# Stepwise edits to a minibinder against RimM

The target is the ribosome maturation factor RimM from Clostridioides difficile.

Target sequence: MKEKLTHFKVGQIVNTQGLKGEVRVYPLTDDIERFDELKDFYLGKDLNNKLAVEKVRYKGSMVIMKIKGIDSIEKAEKLKNKFMYVSREDSRELEEGEFFIADMIGMEVLTVDGKYVGILEDVLQYSANDVYVVKGEEDKEFMIPAIKKFVPTIDIDERKMIIDPIKGMID

Starting binder sequence: QQYYDRRFRASGGGGEESEDDEEIVALLEELSESQIREALEYLRKNPMSKKEFIELIVYLANQ

Co-folded model of the target and the binder:
Amino acid sequence: MKEKLTHFKVGQIVNTQGLKGEVRVYPLTDDIERFDELKDFYLGKDLNNKLAVEKVRYKGSMVIMKIKGIDSIEKAEKLKNKFMYVSREDSRELEEGEFFIADMIGMEVLTVDGKYVGILEDVLQYSANDVYVVKGEEDKEFMIPAIKKFVPTIDIDERKMIIDPIKGMID
Amino acid sequence: QQYYDRRFRASGGGGEESEDDEEIVALLEELSESQIREALEYLRKNPMSKKEFIELIVYLANQ
């Protein structure tokens, strides 16, 4: 039984920053400014250790974060390499037609006439020309342009993607 | 990727298809099976816009 995800990774603490307990965070989100909205987070997928965000700033591709109660290098070092999670309830809102990619990965892919094709392995979002990468049997890989004509149905609840392929897409 | 906080808006999610999408579909349907496979493999390896992809399909159709 494949369950909906209850949490999402937003970043990884990769190092300390300065002497007063700041940490350097590698973002794992599609929009680094998501951290402007982040009030709190969990250190681990068991969602038992909730920490509050005091302040964030950005340095290059990294987030520099001050965490409430983490006021020394010694305390910050204990957080190094840990993943930061948010619960689904605290995740960003989705607009109509929007999905978390993590909810899409692993969906069964079938044709409109019910033929099994494979499992959705990845969604490539290059230059607004998106492509679904489907892993089939025998390590075959298929690229399906994310166009409604080719992908009429995405059913998150049933975890099924229905495609209407043309020649060369799944052969 | 797995568990990551990444969003995606699917064109097939009830929104209207773009004019570029309609053109891509029409042009791909004019290619041979091997040309379609070549176009998709190129797209996988080379990020490009929809308009750039249209140009690639037209190029392949004229070979």

All structures and binding effects described here are computed rather than measured.

Step 1. Changing binder tyrosine 3 to glutamate, aspartate 5 to glutamate, phenylalanine 8 to serine and alanine 10 to proline gives a design predicted to bind better than the start. Glu3, in a loop, adds a salt bridge to target Lys45. On the binder's strand, Glu5 keeps the bridge to target Arg34 but loses that to Arg92, while Ser8 trades some aromatic packing for hydrogen bonds to target Asp130 and Tyr132. Pro10, just beyond the strand, reaches the target's hydrophobic Ile147, Val151 and Ile154. No edit can be credited alone, and all four carry forward in the best design so far.

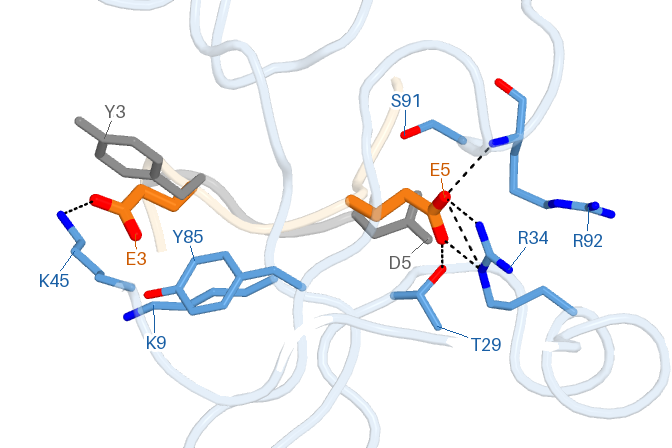
Aspartate 5 to glutamate and tyrosine 3 to glutamate near target Thr29, Arg34, Lys45 and Arg92, with old side chains gray, new ones orange and target residues blue. These views use one predicted model apiece and draw its polar contacts as dashes; the description keeps to bonds found in a majority of the models.

Step 2. With arginine 7 to lysine, leucine 28 to asparagine, leucine 40 to asparagine and methionine 48 to isoleucine, the binder underperforms the best design so far by a wide margin in silico. No reliable placement emerges, so the new contacts are unknown. The helical leucines had covered target Phe150, Ile166, Pro145 and Met169, nonpolar surfaces that asparagine probably suits poorly. The edits are dropped.

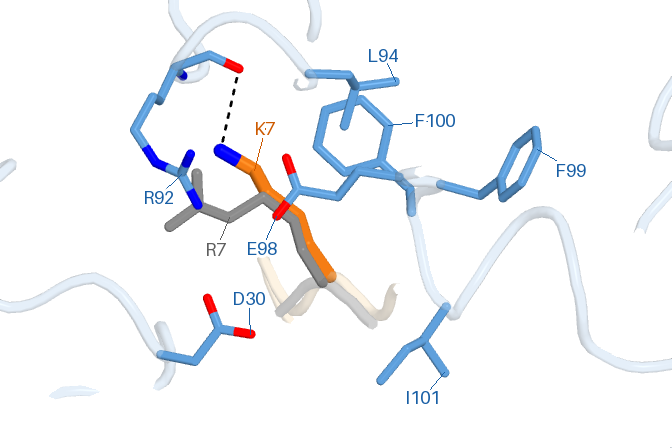
Arginine 7 to lysine, with target Asp30, Arg92 and Phe100.

Step 3. Arginine 9 to glutamine, leucine 28 to glycine, proline 47 to histidine and methionine 48 to glutamine are predicted to make binding far worse and are discarded. Binder Gln9 lacks the charge for the salt bridge to target Glu95, and Gly28 has no side chain to cover target Phe150. The binder's loop at 47 and 48 also loosens from target Tyr126, Ser127 and Ala128.

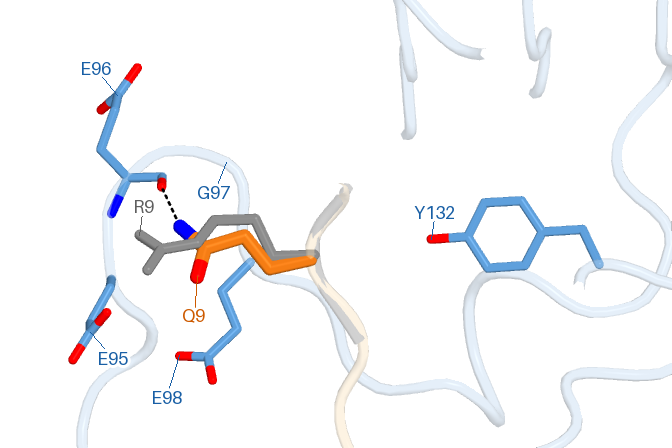
Arginine 9 to glutamine, with target Glu95, Glu96 and Glu98.

Step 4. Proline 10 to leucine, leucine 40 to alanine, arginine 44 to glycine and lysine 50 to leucine together underperform heavily in silico and are not kept. Binder Leu10 gains contacts, but Ala40 no longer reaches target Met169, Gly44 forfeits the salt bridge to target Glu141, and Leu50 leaves target Asn129. The losses along the binder's second helix may outweigh any gain at position 10.

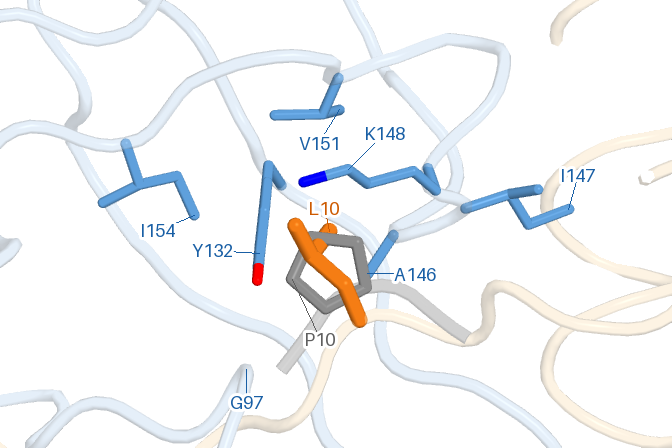
Proline 10 to leucine, with target Tyr132, Ile147, Val151 and Ile154.

Step 5. Glutamate 3 to glutamine and serine 11 to glycine leave predicted binding about the same, and the step 1 design stays. Binder Gln3 loses the bridge to target Lys45, and Gly11 loses hydrogen bonds, but their backbones still pair with target Lys9 and Ala146, respectively. Neither original side chain seems essential, although a new bridge from binder Arg37 to target Asp171 may compensate.

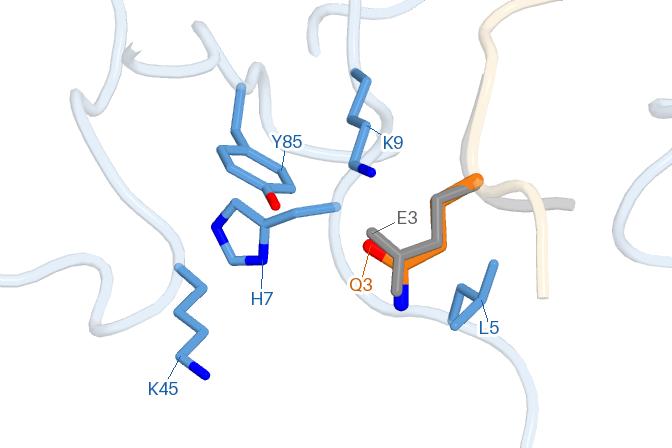
Glutamate 3 to glutamine, with target Leu5, Lys9 and Lys45.

Step 6. A variant carrying glutamate 3 to tyrosine, arginine 9 to asparagine, valine 25 to leucine and leucine 40 to isoleucine is predicted to bind far worse and is set aside. Binder Leu25 keeps valine's partners, whereas Tyr3 loses target Lys45 and Ile40 shifts from target Pro145 to Met143. Binder Asn9, short and neutral, bonds to neither target Glu95 nor Glu96, a plausible part of the decline.

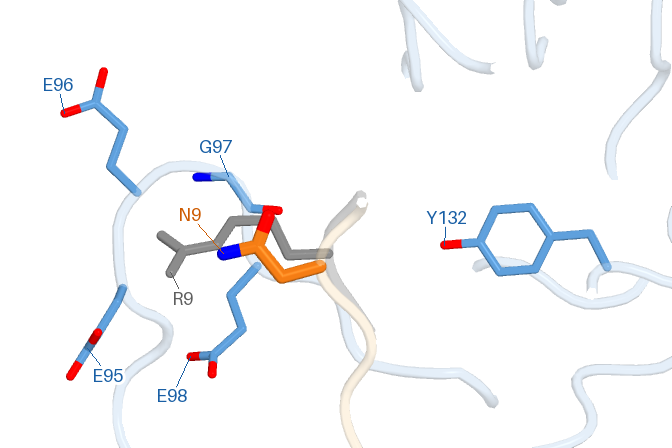
Arginine 9 to asparagine, with target Glu95, Glu96 and Glu98.

Step 7. With serine 8 to aspartate and leucine 40 to lysine, the design underperforms severely in silico and is dropped. Its position on the target is uncertain, so any explanation rests on the old contacts. Binder Asp8 would put a negative charge beside target Asp130, and Lys40 a positive one against the nonpolar target Pro145 and Met169.

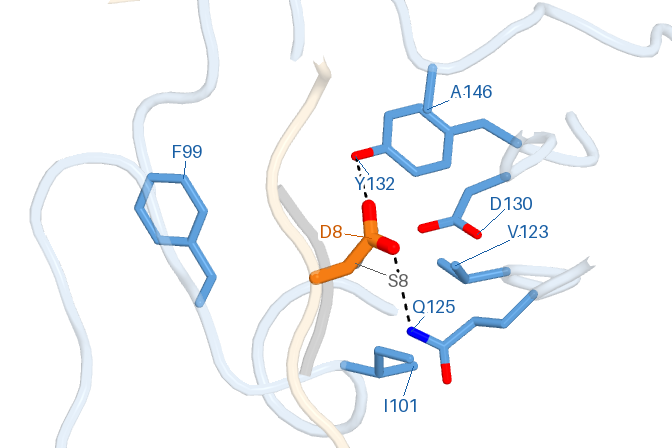
Serine 8 to aspartate, with target Ile101, Asp130 and Tyr132.

Step 8. Arginine 7 to glutamate and glutamate 16 to glutamine are predicted to bind far worse, and neither is retained. Binder position 16 has no stable contact before or after, which points toward position 7. Binder Arg7 had formed a salt bridge with target Asp30, which glutamate would be expected to repel. The binder shifts, and its Glu7 pairs with target Arg34 instead.

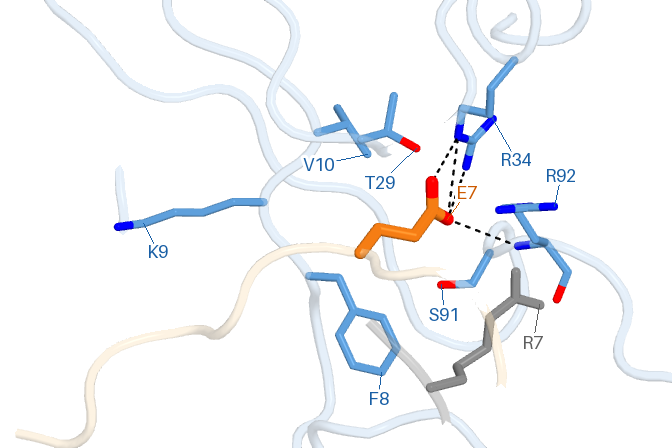
Arginine 7 to glutamate, with the old binder overlaid on the new pose, near target Lys9, Arg34 and Arg92.

Step 9. After arginine 6 to tryptophan and arginine 7 to tyrosine, the binder underperforms in silico, so both are discarded. These strand positions keep their backbone hydrogen bonds, and binder Trp6 adds contacts with target Leu28 and Thr29. Binder Tyr7, however, loses the Asp30 salt bridge and the Phe100 contact on the target, suggesting that bulk does not replace charge.

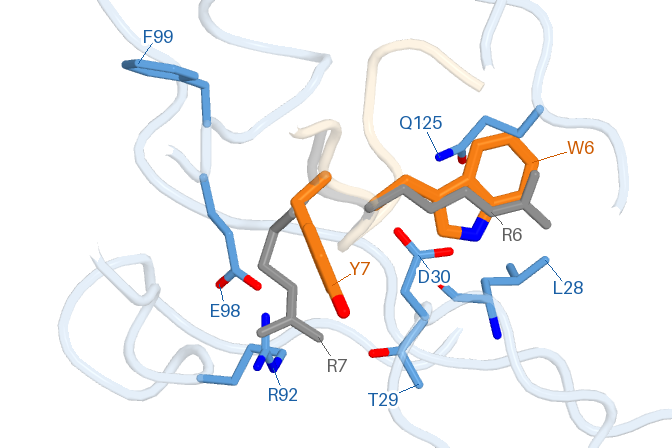
Arginine 7 to tyrosine and arginine 6 to tryptophan, with target Leu28, Thr29, Asp30 and Arg92.

Step 10. Arginine 9 to aspartate with glutamate 33 to methionine is predicted to bind far worse and is not kept. Binder Asp9 brings a negative charge to the target's acidic Glu95, Glu96 and Glu98 loop and retains contact only with target Gly97. In the second helix, binder Met33 removes a like charge near target Asp171 but only grazes that region.

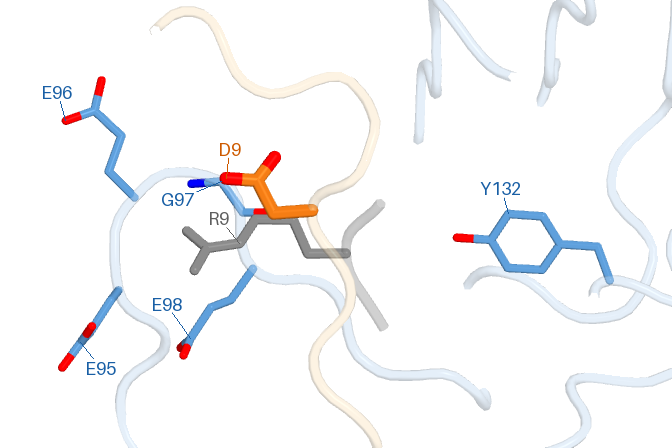
Arginine 9 to aspartate, with target Glu95, Gly97 and Glu98.

Step 11. The combination of glutamate 3 to alanine, arginine 7 to asparagine, serine 11 to glycine and glutamate 33 to aspartate underperforms in silico and is dropped. Binder Ala3 and Gly11 keep only backbone bonds, and Asp33 behaves much like glutamate. Binder Asn7 hydrogen-bonds to target Arg92 and Glu98, which apparently does not make up for the losses, including its salt bridge to target Asp30.

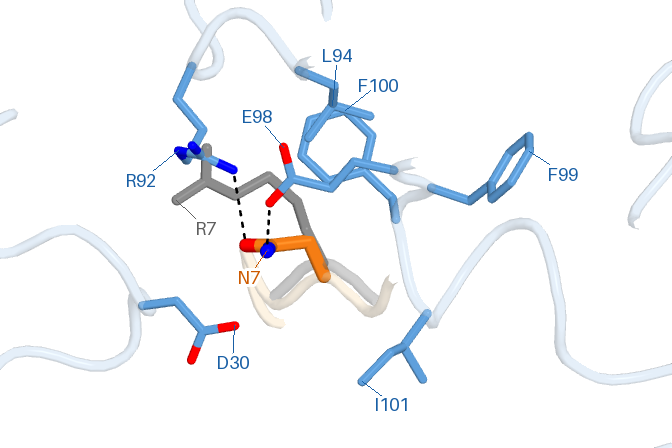
Arginine 7 to asparagine, with target Asp30, Arg92 and Glu98.

Step 12. Glutamine 2 to glutamate and lysine 45 to isoleucine make little predicted difference and are not adopted. Both binder positions lie at the fringe of the interface, with at most glancing contact before or after.

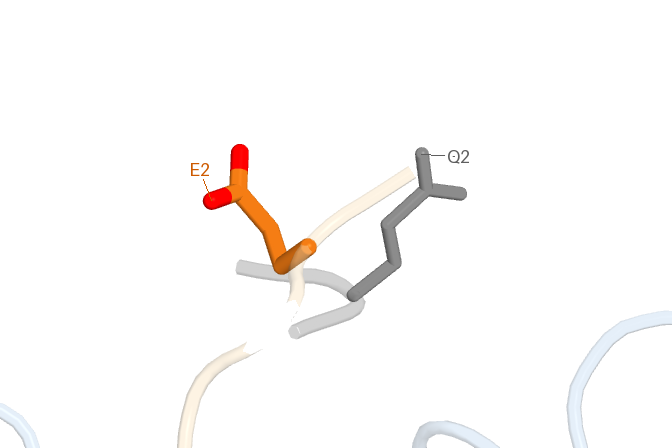
Glutamine 2 to glutamate, with no target residue near enough to draw.

Step 13. With glutamate 5 to isoleucine and glutamate 33 to glutamine, the design is predicted to bind worse and is discarded. Binder Gln33 gains a hydrogen bond to target Asp171, and Ile5 reaches target Phe8 and Phe100. However, Ile5 loses the salt bridge to target Arg34 and hydrogen bonds to target Lys9 and Thr29, so this site probably favors an acidic side chain.

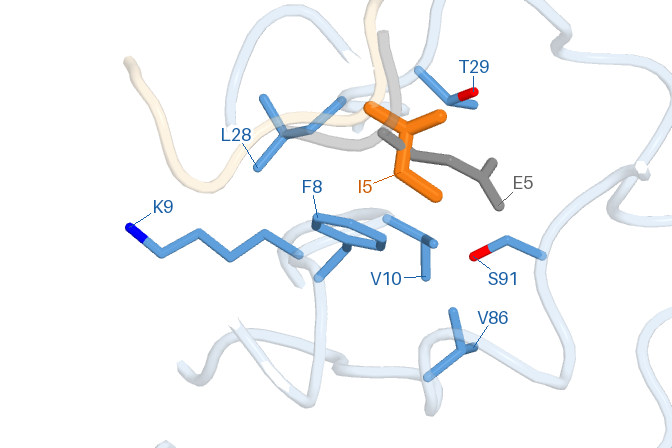
Glutamate 5 to isoleucine, with target Phe8, Val10 and Thr29.

Step 14. Tyrosine 4 to phenylalanine, arginine 7 to tyrosine, proline 10 to threonine and aspartate 21 to glycine jointly underperform in silico and are not retained. Binder Phe4 still lies against target Lys9 and Leu28. Binder Tyr7 again lacks the bridge to target Asp30, Thr10 loses target Ile154, and Gly21 in the first helix cannot hydrogen-bond to target Asn129 as aspartate did. Any of these losses could contribute.

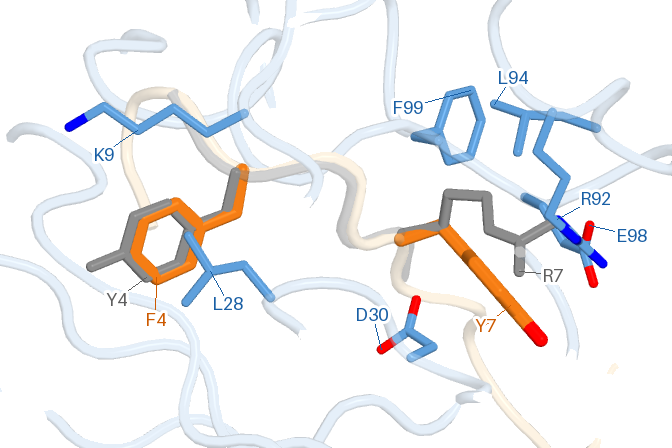
Arginine 7 to tyrosine and tyrosine 4 to phenylalanine, with target Lys9, Leu28 and Asp30.

Step 15. Glutamine 2 to histidine, glutamate 3 to aspartate, glutamate 29 to arginine and proline 47 to lysine perform about level with the best design so far in silico, which therefore stays. Binder His2 reaches target Ile105, Asp3 bridges to target Lys9 instead of Lys45, and Lys47 still meets target Tyr126. Binder Arg29 loses a bridge to target Lys149, so that pairing seems dispensable or offset.

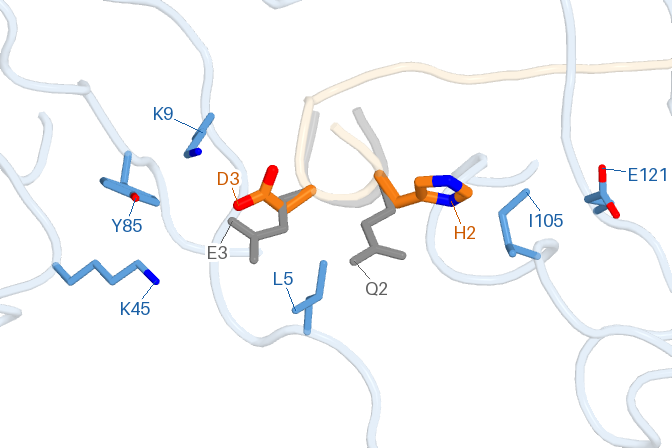
Glutamate 3 to aspartate and glutamine 2 to histidine, with target Lys9, Lys45 and Ile105.

Step 16. Aspartate 21 to methionine and isoleucine 24 to asparagine are predicted to bind far worse and are dropped. Binder Met21 keeps contact with target Ile147 but loses the hydrogen bond to target Asn129, while polar Asn24 leaves Ile147 altogether. Binder Met48 also loses its backbone bonds to target Ser127 and Ala128, suggesting that these first-helix residues help seat the neighboring loop.

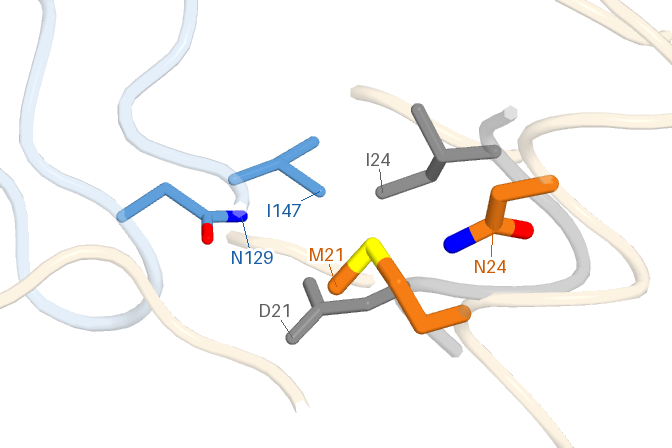
Aspartate 21 to methionine and isoleucine 24 to asparagine, with target Asn129 and Ile147.

Step 17. With isoleucine 36 to valine and methionine 48 to leucine, the binder outperforms the best design so far in silico, and both edits carry forward. Their own contacts do not explain the gain: binder Val36 still meets target Ile166, Lys167 and Gly168, and Leu48 keeps the same backbone bonds. The second helix may sit more snugly, since binder Leu40 now reaches target Met143 and binder Arg44 reaches target Leu124.

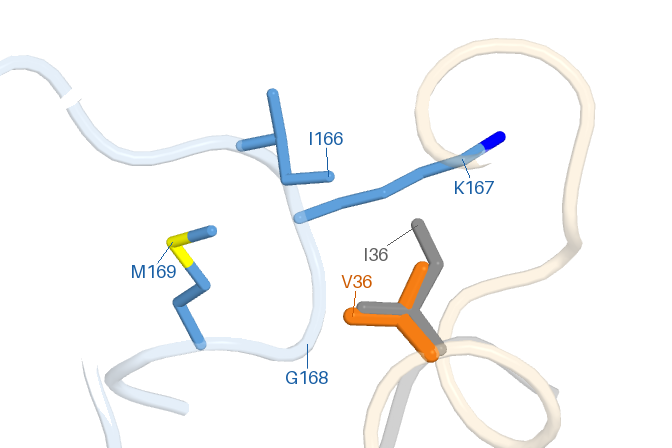
Isoleucine 36 to valine, with target Ile166, Lys167, Gly168 and Met169.

Step 18. Glutamate 3 to isoleucine, leucine 31 to glutamate, glutamate 33 to leucine and asparagine 46 to glutamine are predicted to bind far worse than the step 17 design and are discarded. No dependable complex emerges, leaving the cause unclear. Binder Leu31 and Asn46 had made backbone-mediated hydrogen bonds to target Lys167 and Ser127, and editing these loops might disturb the binder's shape.

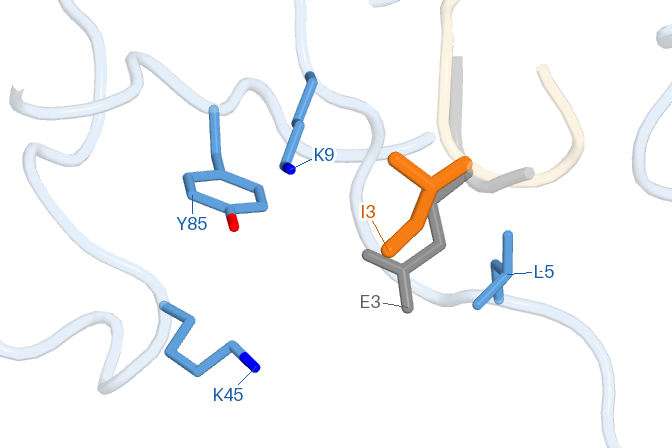
Glutamate 3 to isoleucine, with target Lys9, Lys45 and Tyr85.

The best design overall comes from step 17 and also carries the four edits of step 1. It is predicted to bind far better than the start, with a confidently modelled interface.

Final binder sequence: QQEYERRSRPSGGGGEESEDDEEIVALLEELSESQVREALEYLRKNPLSKKEFIELIVYLANQ

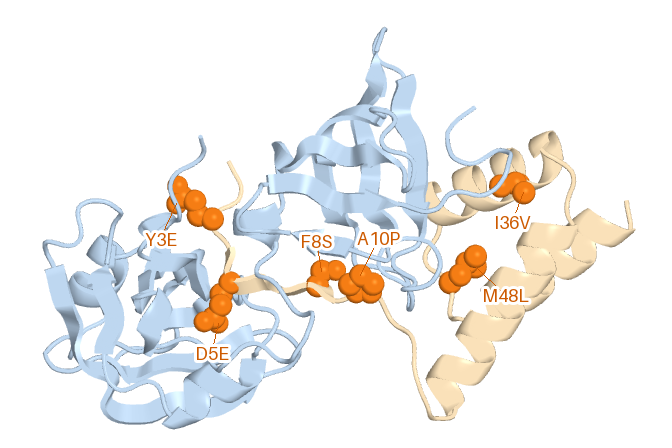
The final complex, with the target pale blue, the binder pale orange and side chains that differ from the start as orange spheres.

The predictions favor a binder strand that hydrogen-bonds along the target's backbone and matches its charges, although most edits were tested in groups. They favor an acid at binder position 5 for target Arg34, and arginines at 7 and 9 for target Asp30 and Glu95. A small polar residue at 8 suits target Asp130 and Tyr132, and proline at 10 fits the hydrophobic patch around target Val151.

On the binder's helices, the predictions favor aliphatic side chains at 24, 28, 36 and 40, facing target Ile147, Phe150, Ile166 and Met169. They also favor Asp21 for target Asn129, Arg44 for target Glu141, and leucine at loop position 48. Binder positions 2, 3, 11, 29, 45 and 47 appear more tolerant. The changes to avoid, by these predictions, are acids at 7, 8 or 9, loss of either arginine at 7 or 9, polar residues at 24, 28 or 40, and cutting 28 or 40 back to glycine or alanine.